# Side chains at the interface: a minibinder for holo-[acyl-carrier-protein] synthase

The target was holo-[acyl-carrier-protein] synthase from a Marinimicrobia bacterium.

Target sequence: MMFIGTDIVDVSRIDLLRKKYNLSFLCRVFSNNEINIVQKKDIKVRSIHYSGKFAAKEAAKKALMSAGLVNNIFFKNIEILNKYNGEPYIIINNNFNKDIIKDFKVSISHTNNYAIANTILQLV

Starting binder sequence: VSEAEKKEMLDVLGDALDSLASLVQRIENPENFKVMDSLFKRYFATHDRVENGDYEGVAEEAESLLADVAALEATVAAEEAEAAQ

The predicted pose of the binder on its target:
């Protein structure tokens, strides 16, 4: 059984939060691993990459909730990390039963102004 | 204050923050940005109190904050519905 999640994010809105609240906001939404990945990028594109991960977290949350696997899950507990080749992948840091997840895939695309993410959750 | 009570305060605050972060993408009205900004400030102040071991009134403020975030979401949703007409 498959569940889909999609989200689109205005990069300027994430940039606003970064400029106004900086690490106070970032540390509550993103894991240290995620921040470390983005902070290695050129400063001019960091908001784009944070927006991509935020869209992916939203999309993943929608898929998990649609499948009834969680009633609530915090953005920080849905980690969007990158493989060596740059491919994004999902890690869930929550105490629900993960054994029923066969696969959980994510794809992210962005412009300077918008990021979009799609997730596909496949149950056993 | 027990570890379970502290966790509950942080969970309510976490719900409020995640809802606020999601609302940023949906707000068009400048007055709603002002409300959002005040709610972020209340979140950070209250979260800092928990981190500093100041728990007096925090559970009540966390629930009030969550309710006020829900009210902002309802306002934004109503404005979205009106714009779609």
């Amino acid at each position: 059984m498959m569940f889909i999640g999609t989200d689109i994010v205005d990069v300027s809105r994430i940039d606003l939060l970064r400029k106004k609240y900086n690490l106070s906001f970032l540390c509550r939404v993103f894991s240290n691993n995620e921040i470390n990945i983005v902070q290695k990028k050129d400063i001019k594109v960091r908001s784009i990459h944070y927006s991509g991960k935020f869209a992916a977290k939203e999309a993943a949350k929608k898929a998990l909730m649609s499948a009834g696997l969680v009633n609530n899950i915090f953005f920080k507990n849905i980690e969007i990390l990158n493989k060596y080749n740059g491919e994004p992948y999902i890690i869930i840091n929550n105490n629900f039963n993960k054994d029923i997840i066969k696969d959980f895939k994510v794809s992210i695309s962005h412009t300077n102004n918008y990021a979009i993410a799609n997730t596909i959750l496949q149950l056993v | 204050v027990s570890e379970a009570e502290k966790k509950e305060m942080l969970d309510v605050l976490g719900d409020a923050l995640d809802s606020l972060a999601s609302l940023v993408q949906r707000i068009e009205n400048p007055e709603n940005f002002k409300v959002m900004d005040s709610l972020f400030k209340r979140y950070f102040a209250t979260h800092d109190r928990v981190e500093n071991g100041d728990y007096e009134g925090v559970a009540e403020e966390a629930e009030s904050l969550l309710a006020d975030v829900a009210a902002l979401e309802a306002t934004v949703a109503a404005e979205e519905a009106e714009a779609a007409q």

All structures and binding outcomes here were predicted by computer, and none was measured in an experiment.

## 1. L17W and I27Y

In a word, the prediction for L17W with I27Y was worse. The comparison, as for every mutant, was with the template, meaning the best design so far, which at this point was the starting binder.

Binder L17, in helix 1, had rested against target R28. Tryptophan also reached target F25 and V29 and hydrogen-bonded to the R28 backbone. In the binder's loop, Y27 kept the backbone hydrogen bond to target R13 and leaned on that residue too, while binder F33 lost touch with it. The mostly added contacts did not explain the decline, and neither edit was isolated.

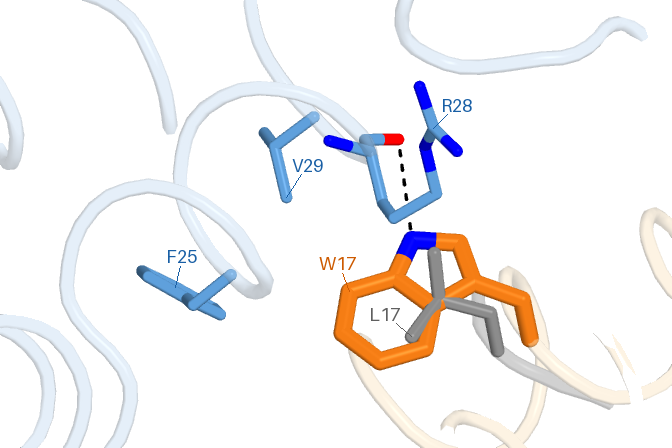
L17W beside target F25, R28 and V29, with the old side chain in gray, the new one in orange and target residues in blue. Only one of the repeated predictions is pictured each time, with dashes for its possible hydrogen bonds; the description keeps to bonds found in a majority of the models.

## 2. E28Y and H47N

The predicted consequence of E28Y with H47N was roughly preserved binding. Binder E28, in the loop, had formed a salt bridge with target R13, and tyrosine replaced it with side-chain packing. In helix 2, H47 had lain against target R28, which asparagine only grazed. Either both original contacts were dispensable or the edits offset each other. The template was kept.

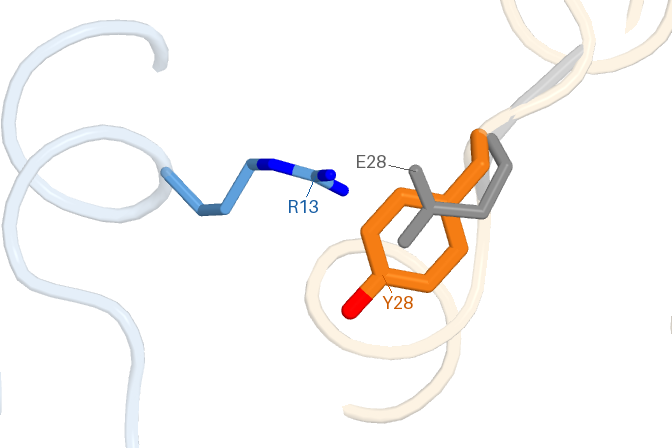
E28Y beside target R13.

## 3. L17E

The L17E change seemed to hurt predicted binding badly. The mutant could not be placed reliably on the target, so it had no new contacts to interpret.

A glutamate near target R28 might have looked like a salt bridge in waiting. However, leucine had supplied a nonpolar surface, and target F25 and V29 lay close by. Burying a charge there probably cost more than the arginine could repay. The template stood.

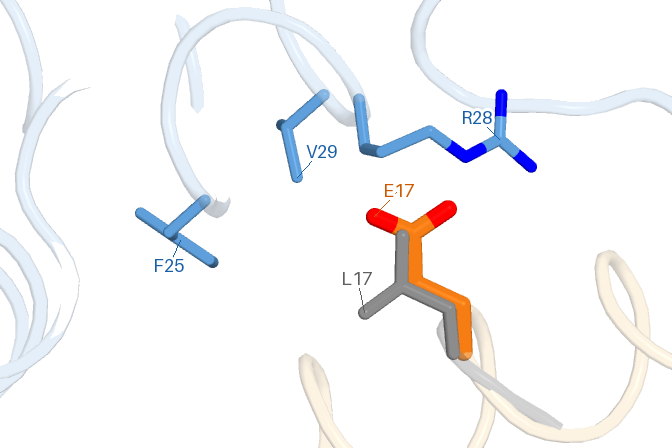
L17E, laid onto the earlier design's pose, with target F25, R28 and V29.

## 4. L17H and D37Q

Introducing L17H and D37Q into the binder greatly decreased its predicted affinity, and the binding mode became uncertain. Histidine put a polar ring where leucine had met target R28. In helix 2, glutamine removed the charge of D37, which had formed a salt bridge with target K20 and a hydrogen bond with target Y21. Either loss could have been responsible, and neither edit was kept.

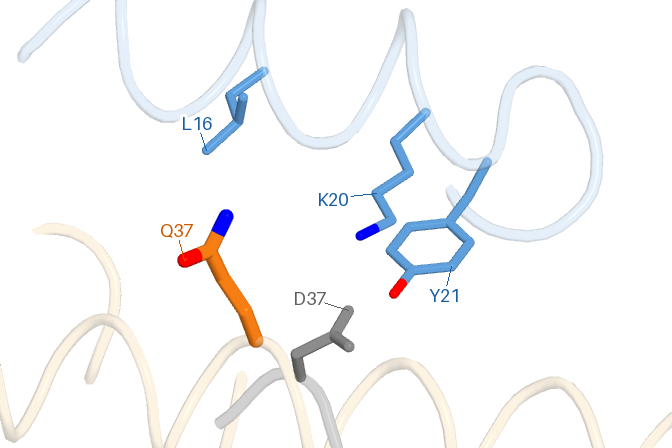
D37Q with target L16, K20 and Y21.

## 5. F44V

Relative to the template, F44V was predicted to be detrimental to binding. Binder F44, in helix 2, had spanned target Y21, S24 and F25, whereas valine reached only S24. Both side chains are hydrophobic, so the likely problem was reach: the short, branched valine left the target's aromatic rings uncovered. Phenylalanine stayed.

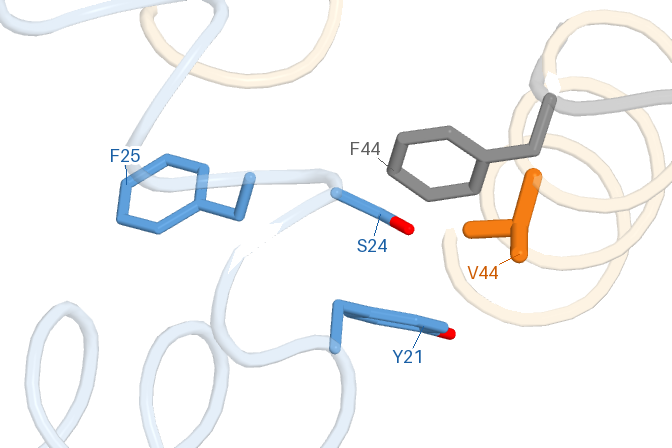
F44V with target Y21, S24 and F25.

## 6. D11F and D18L

Summed up briefly, D11F with D18L was predicted to be far worse. Both sat in helix 1. Binder D11 had touched target F74, and phenylalanine there touched N72 as well. Binder D18 had lain against target F74 and F75 and hydrogen-bonded to the F75 backbone; leucine retained only the packing with F75. Binder F33 also lost its contact with target R13.

The missing hydrogen bond was a plausible cause, since a backbone group covered by a nonpolar side chain loses water without gaining a partner. D11F could also have contributed. The template was unchanged.

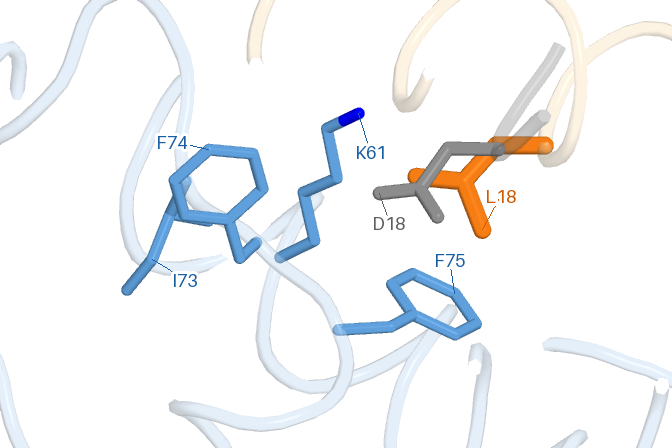
D18L with target K61, I73, F74 and F75.

## 7. D15L and Y43D

The computed consequence of D15L with Y43D was strengthened binding. In helix 1, D15 had hydrogen-bonded to N72 in a target loop, and leucine instead nestled against both N72 and F74. In helix 2, Y43 had leaned on target R28, and aspartate formed a salt bridge with it.

Each edit made chemical sense, one offering a nonpolar surface to an aromatic ring and the other a negative charge to an arginine. Their shares of the gain could not be separated. Both were carried forward in the new template.

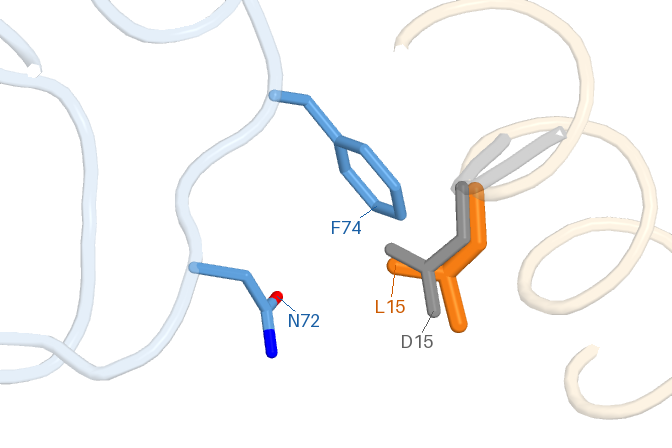
D15L with target N72 and F74.

## 8. E28R

The E28R change seemed to do little to predicted binding. In this template, binder E28 only brushed target R13, so there was little to lose. Arginine brought a like charge near R13, and elsewhere the binder's D11, L15 and S22 lost contacts with target F74, N72 and E58, respectively. These changes looked unfavorable and did not explain the even result, although a loop side chain may have room to ease repulsion. The edit was not kept.

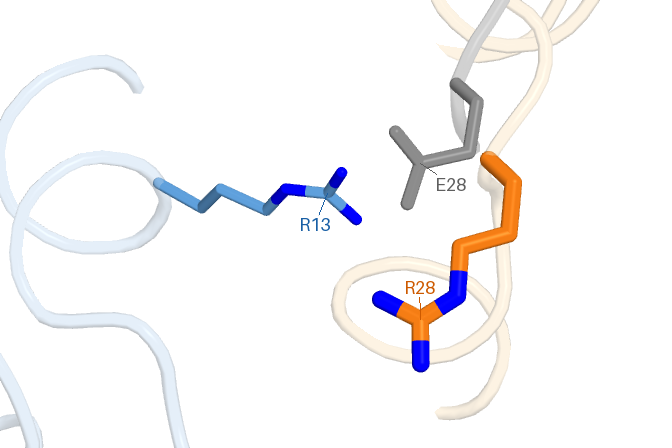
E28R beside target R13.

## 9. Q25Y and D37W

Introducing Q25Y and D37W lowered the binder's predicted affinity. Binder Q25, at the end of helix 1, had touched target V9, D10 and R13, with hydrogen bonds to the D10 backbone and, through its own backbone, to R13. Tyrosine hydrogen-bonded to target D7 and E58 instead and lay against V9, R13 and F54.

Binder W37 spread across target L16, L17, K20 and Y21 but gave up the aspartate's salt bridge to K20 and hydrogen bonds to Y21. Broader packing may not have made up for those polar links, though the tyrosine could equally have been at fault. The template stood.

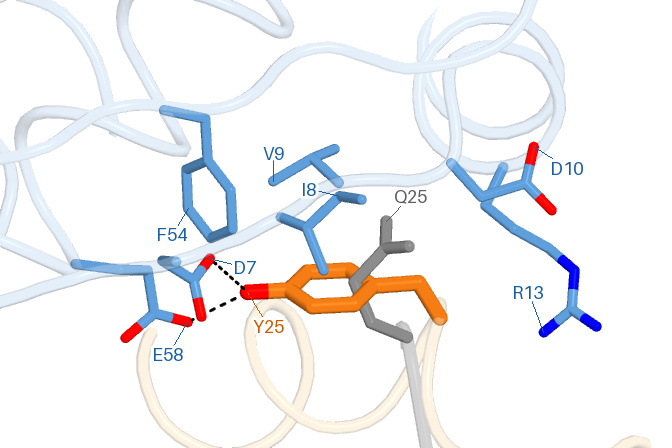
Q25Y with target D7, V9, D10, R13, F54 and E58.

## 10. Q25M

Compared with the template, Q25M was predicted to be beneficial for binding. Methionine gave up the glutamine's hydrogen bonds but stayed against target V9, D10 and R13 and newly reached I14 and F54. Binder F33 lost its contact with R13.

The site was lined in good part by hydrophobic side chains, and a flexible, nonpolar residue probably suited it better than an amide. As a lone edit, Q25M could take the credit, and it joined the template.

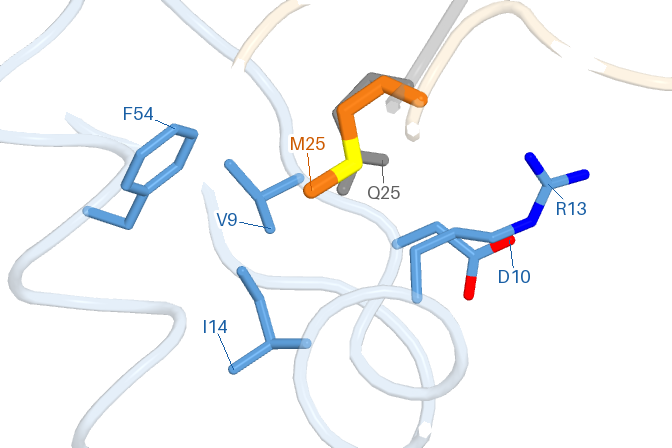
Q25M with target V9, D10, R13, I14 and F54.

## 11. D43Y and H47F

The one-word prediction for D43Y with H47F was worse. Restoring tyrosine at binder position 43 exchanged the salt bridge to target R28 for packing, while F47 lay against R28 much as histidine had. Binder L13 lost its backbone hydrogen bond to R28, M25 lost touch with target D10, and binder K41 was no longer near the like charge of target K20.

The result was consistent with R28 preferring an acidic partner at position 43, but H47F confounded the test. D43 and H47 stayed.

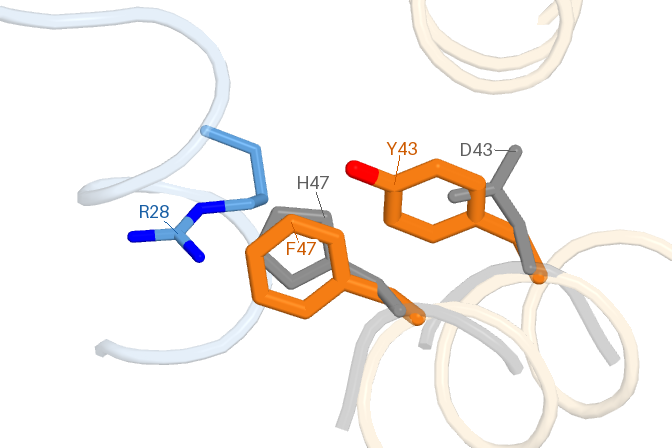
D43Y and H47F around target R28.

## 12. M25A

The predicted consequence of M25A was greatly weakened binding. Alanine touched only target V9, abandoning D10, R13, I14 and F54. Other contacts shifted: binder A21 and F33 gained target F75 and R13, respectively, and D37 gained a backbone hydrogen bond to target Y21. Binder D11 lost target F74, the E28 salt bridge to R13 seen in this template disappeared, and K41 moved away from target K20.

Alanine is nonpolar too, so methionine's advantage probably came from filling the site. M25 was retained.

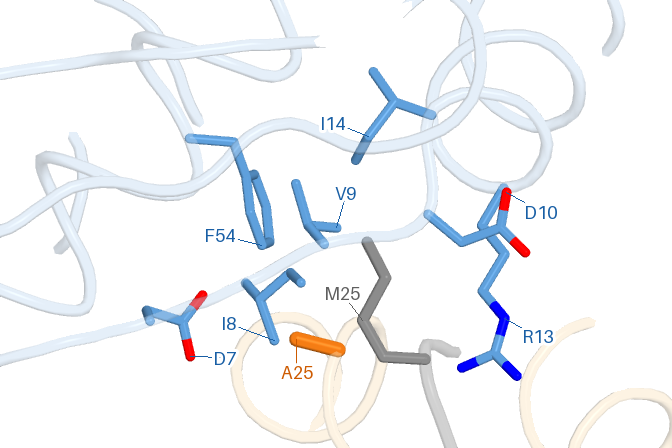
M25A with target V9, D10, R13, I14 and F54.

## 13. D11S

The D11S change seemed to make little difference to predicted binding. Binder D11 had rested against target F74, which the shorter serine scarcely reached. Neither that contact nor the negative charge appeared to matter much. The template was left alone.

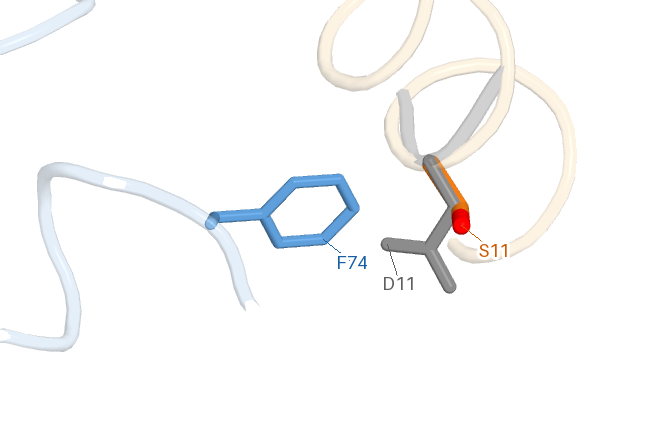
D11S beside target F74.

## 14. A21D

Introducing A21D sharply decreased the binder's predicted affinity, and no dependable bound arrangement emerged. Binder A21, in helix 1, had faced target F54, with target F25, V29 and F75 nearby. Aspartate would have had to shed its water among nonpolar side chains that could not compensate its charge, a likely reason for the result. Alanine stayed.

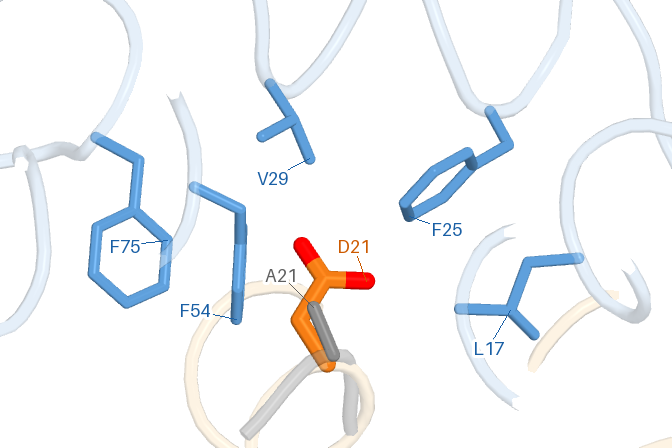
A21D, laid onto the earlier design's pose, with target L17, F25, V29, F54 and F75.

## 15. A21L

Relative to the template, A21L was expected to be detrimental to binding. Leucine reached target F25, V29 and F75 in addition to F54, and binder D37 and K41 gained contacts with target Y21. However, binder M25 lost target F54, S22 lost its hydrogen bond to target E58, and D11 lost target F74.

The extra bulk may have displaced its neighbors along helix 1. Leucine fared less badly than aspartate, suggesting a site that needed a residue both nonpolar and small. The edit was dropped.

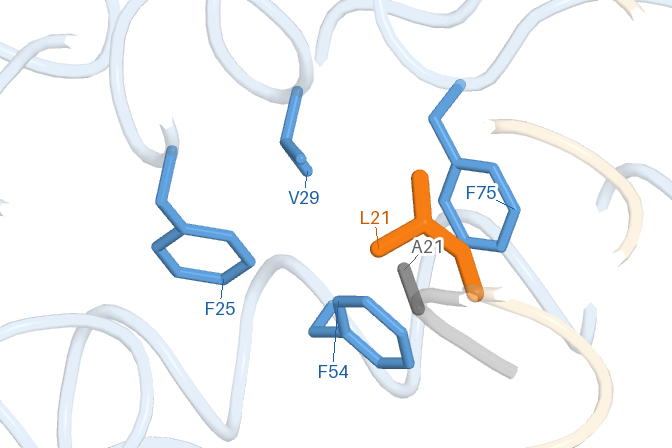
A21L with target F25, V29, F54 and F75.

## 16. D11E

In a word, the prediction for D11E was neutral. Glutamate kept the aspartate's charge and its contact with target F74. Together with the serine mutant, this suggested that binder position 11 tolerated polar side chains of different lengths. The template did not change.

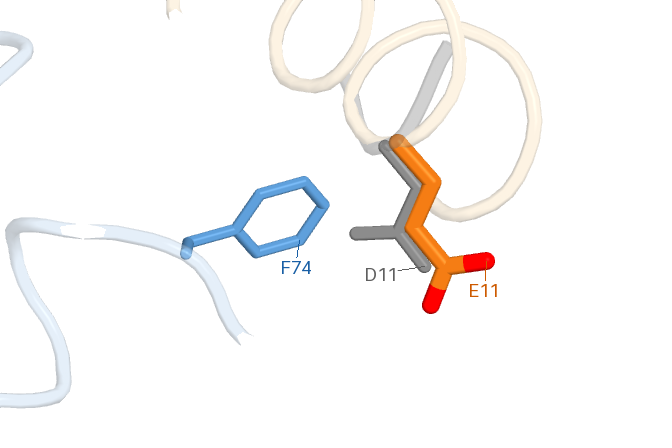
D11E beside target F74.

## 17. D18L and F44W

The computed consequence of D18L with F44W was much weaker binding, with no trustworthy placement on the target. Leucine could not supply binder D18's hydrogen bond to the target F75 backbone, and tryptophan may have been too large for F44's place against target Y21, S24 and F25. Both mutants containing D18L fared far worse, which cast suspicion on it, but it was never tested alone. Neither edit was kept.

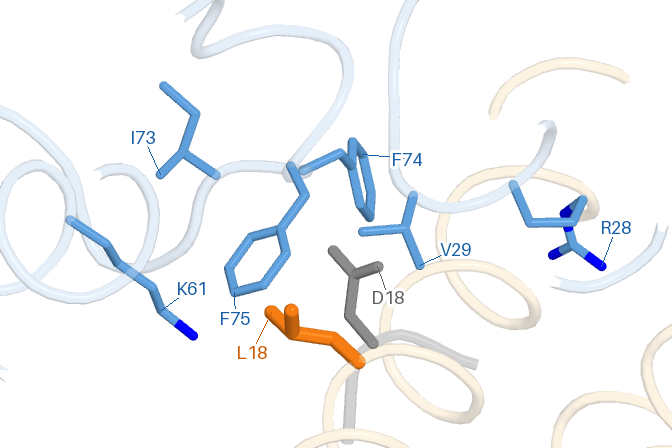
D18L with target R28, V29, K61, I73, F74 and F75.

## The best design and what the target wanted

The best design carried D15L, Q25M and Y43D. It was predicted to bind far better than the start, and its interface was modelled with confidence.

Final binder sequence: VSEAEKKEMLDVLGLALDSLASLVMRIENPENFKVMDSLFKRDFATHDRVENGDYEGVAEEAESLLADVAALEATVAAEEAEAAQ

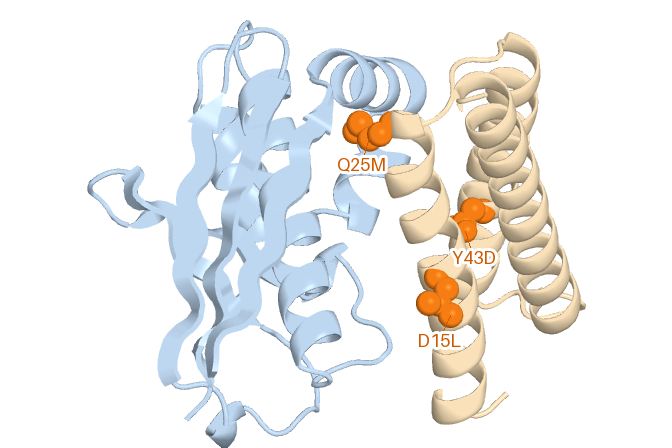
The whole final complex, with the target in pale blue, the binder in pale orange and the side chains that differ from the start as orange spheres.

Single edits gave the clearest guidance. The predictions favored a long, flexible, nonpolar side chain at binder position 25, reaching target V9, I14 and F54, and a small nonpolar one at 21, facing F54. They preferred phenylalanine to valine at 44, against target Y21 and F25, and leucine to glutamate at 17, beside target R28.

Paired edits gave more tentative support to leucine at binder position 15, beside target F74, and to aspartates at 18, 37 and 43, serving the target's F75 backbone, K20 and Y21, and R28, respectively. Binder positions 11 and 28 appeared tolerant.

The predictions argued against acidic residues at 17 or 21, extra bulk at 21, and short side chains at 25 or 44. They favored filling the nonpolar sites without crowding them, while keeping acidic partners for target K20 and R28.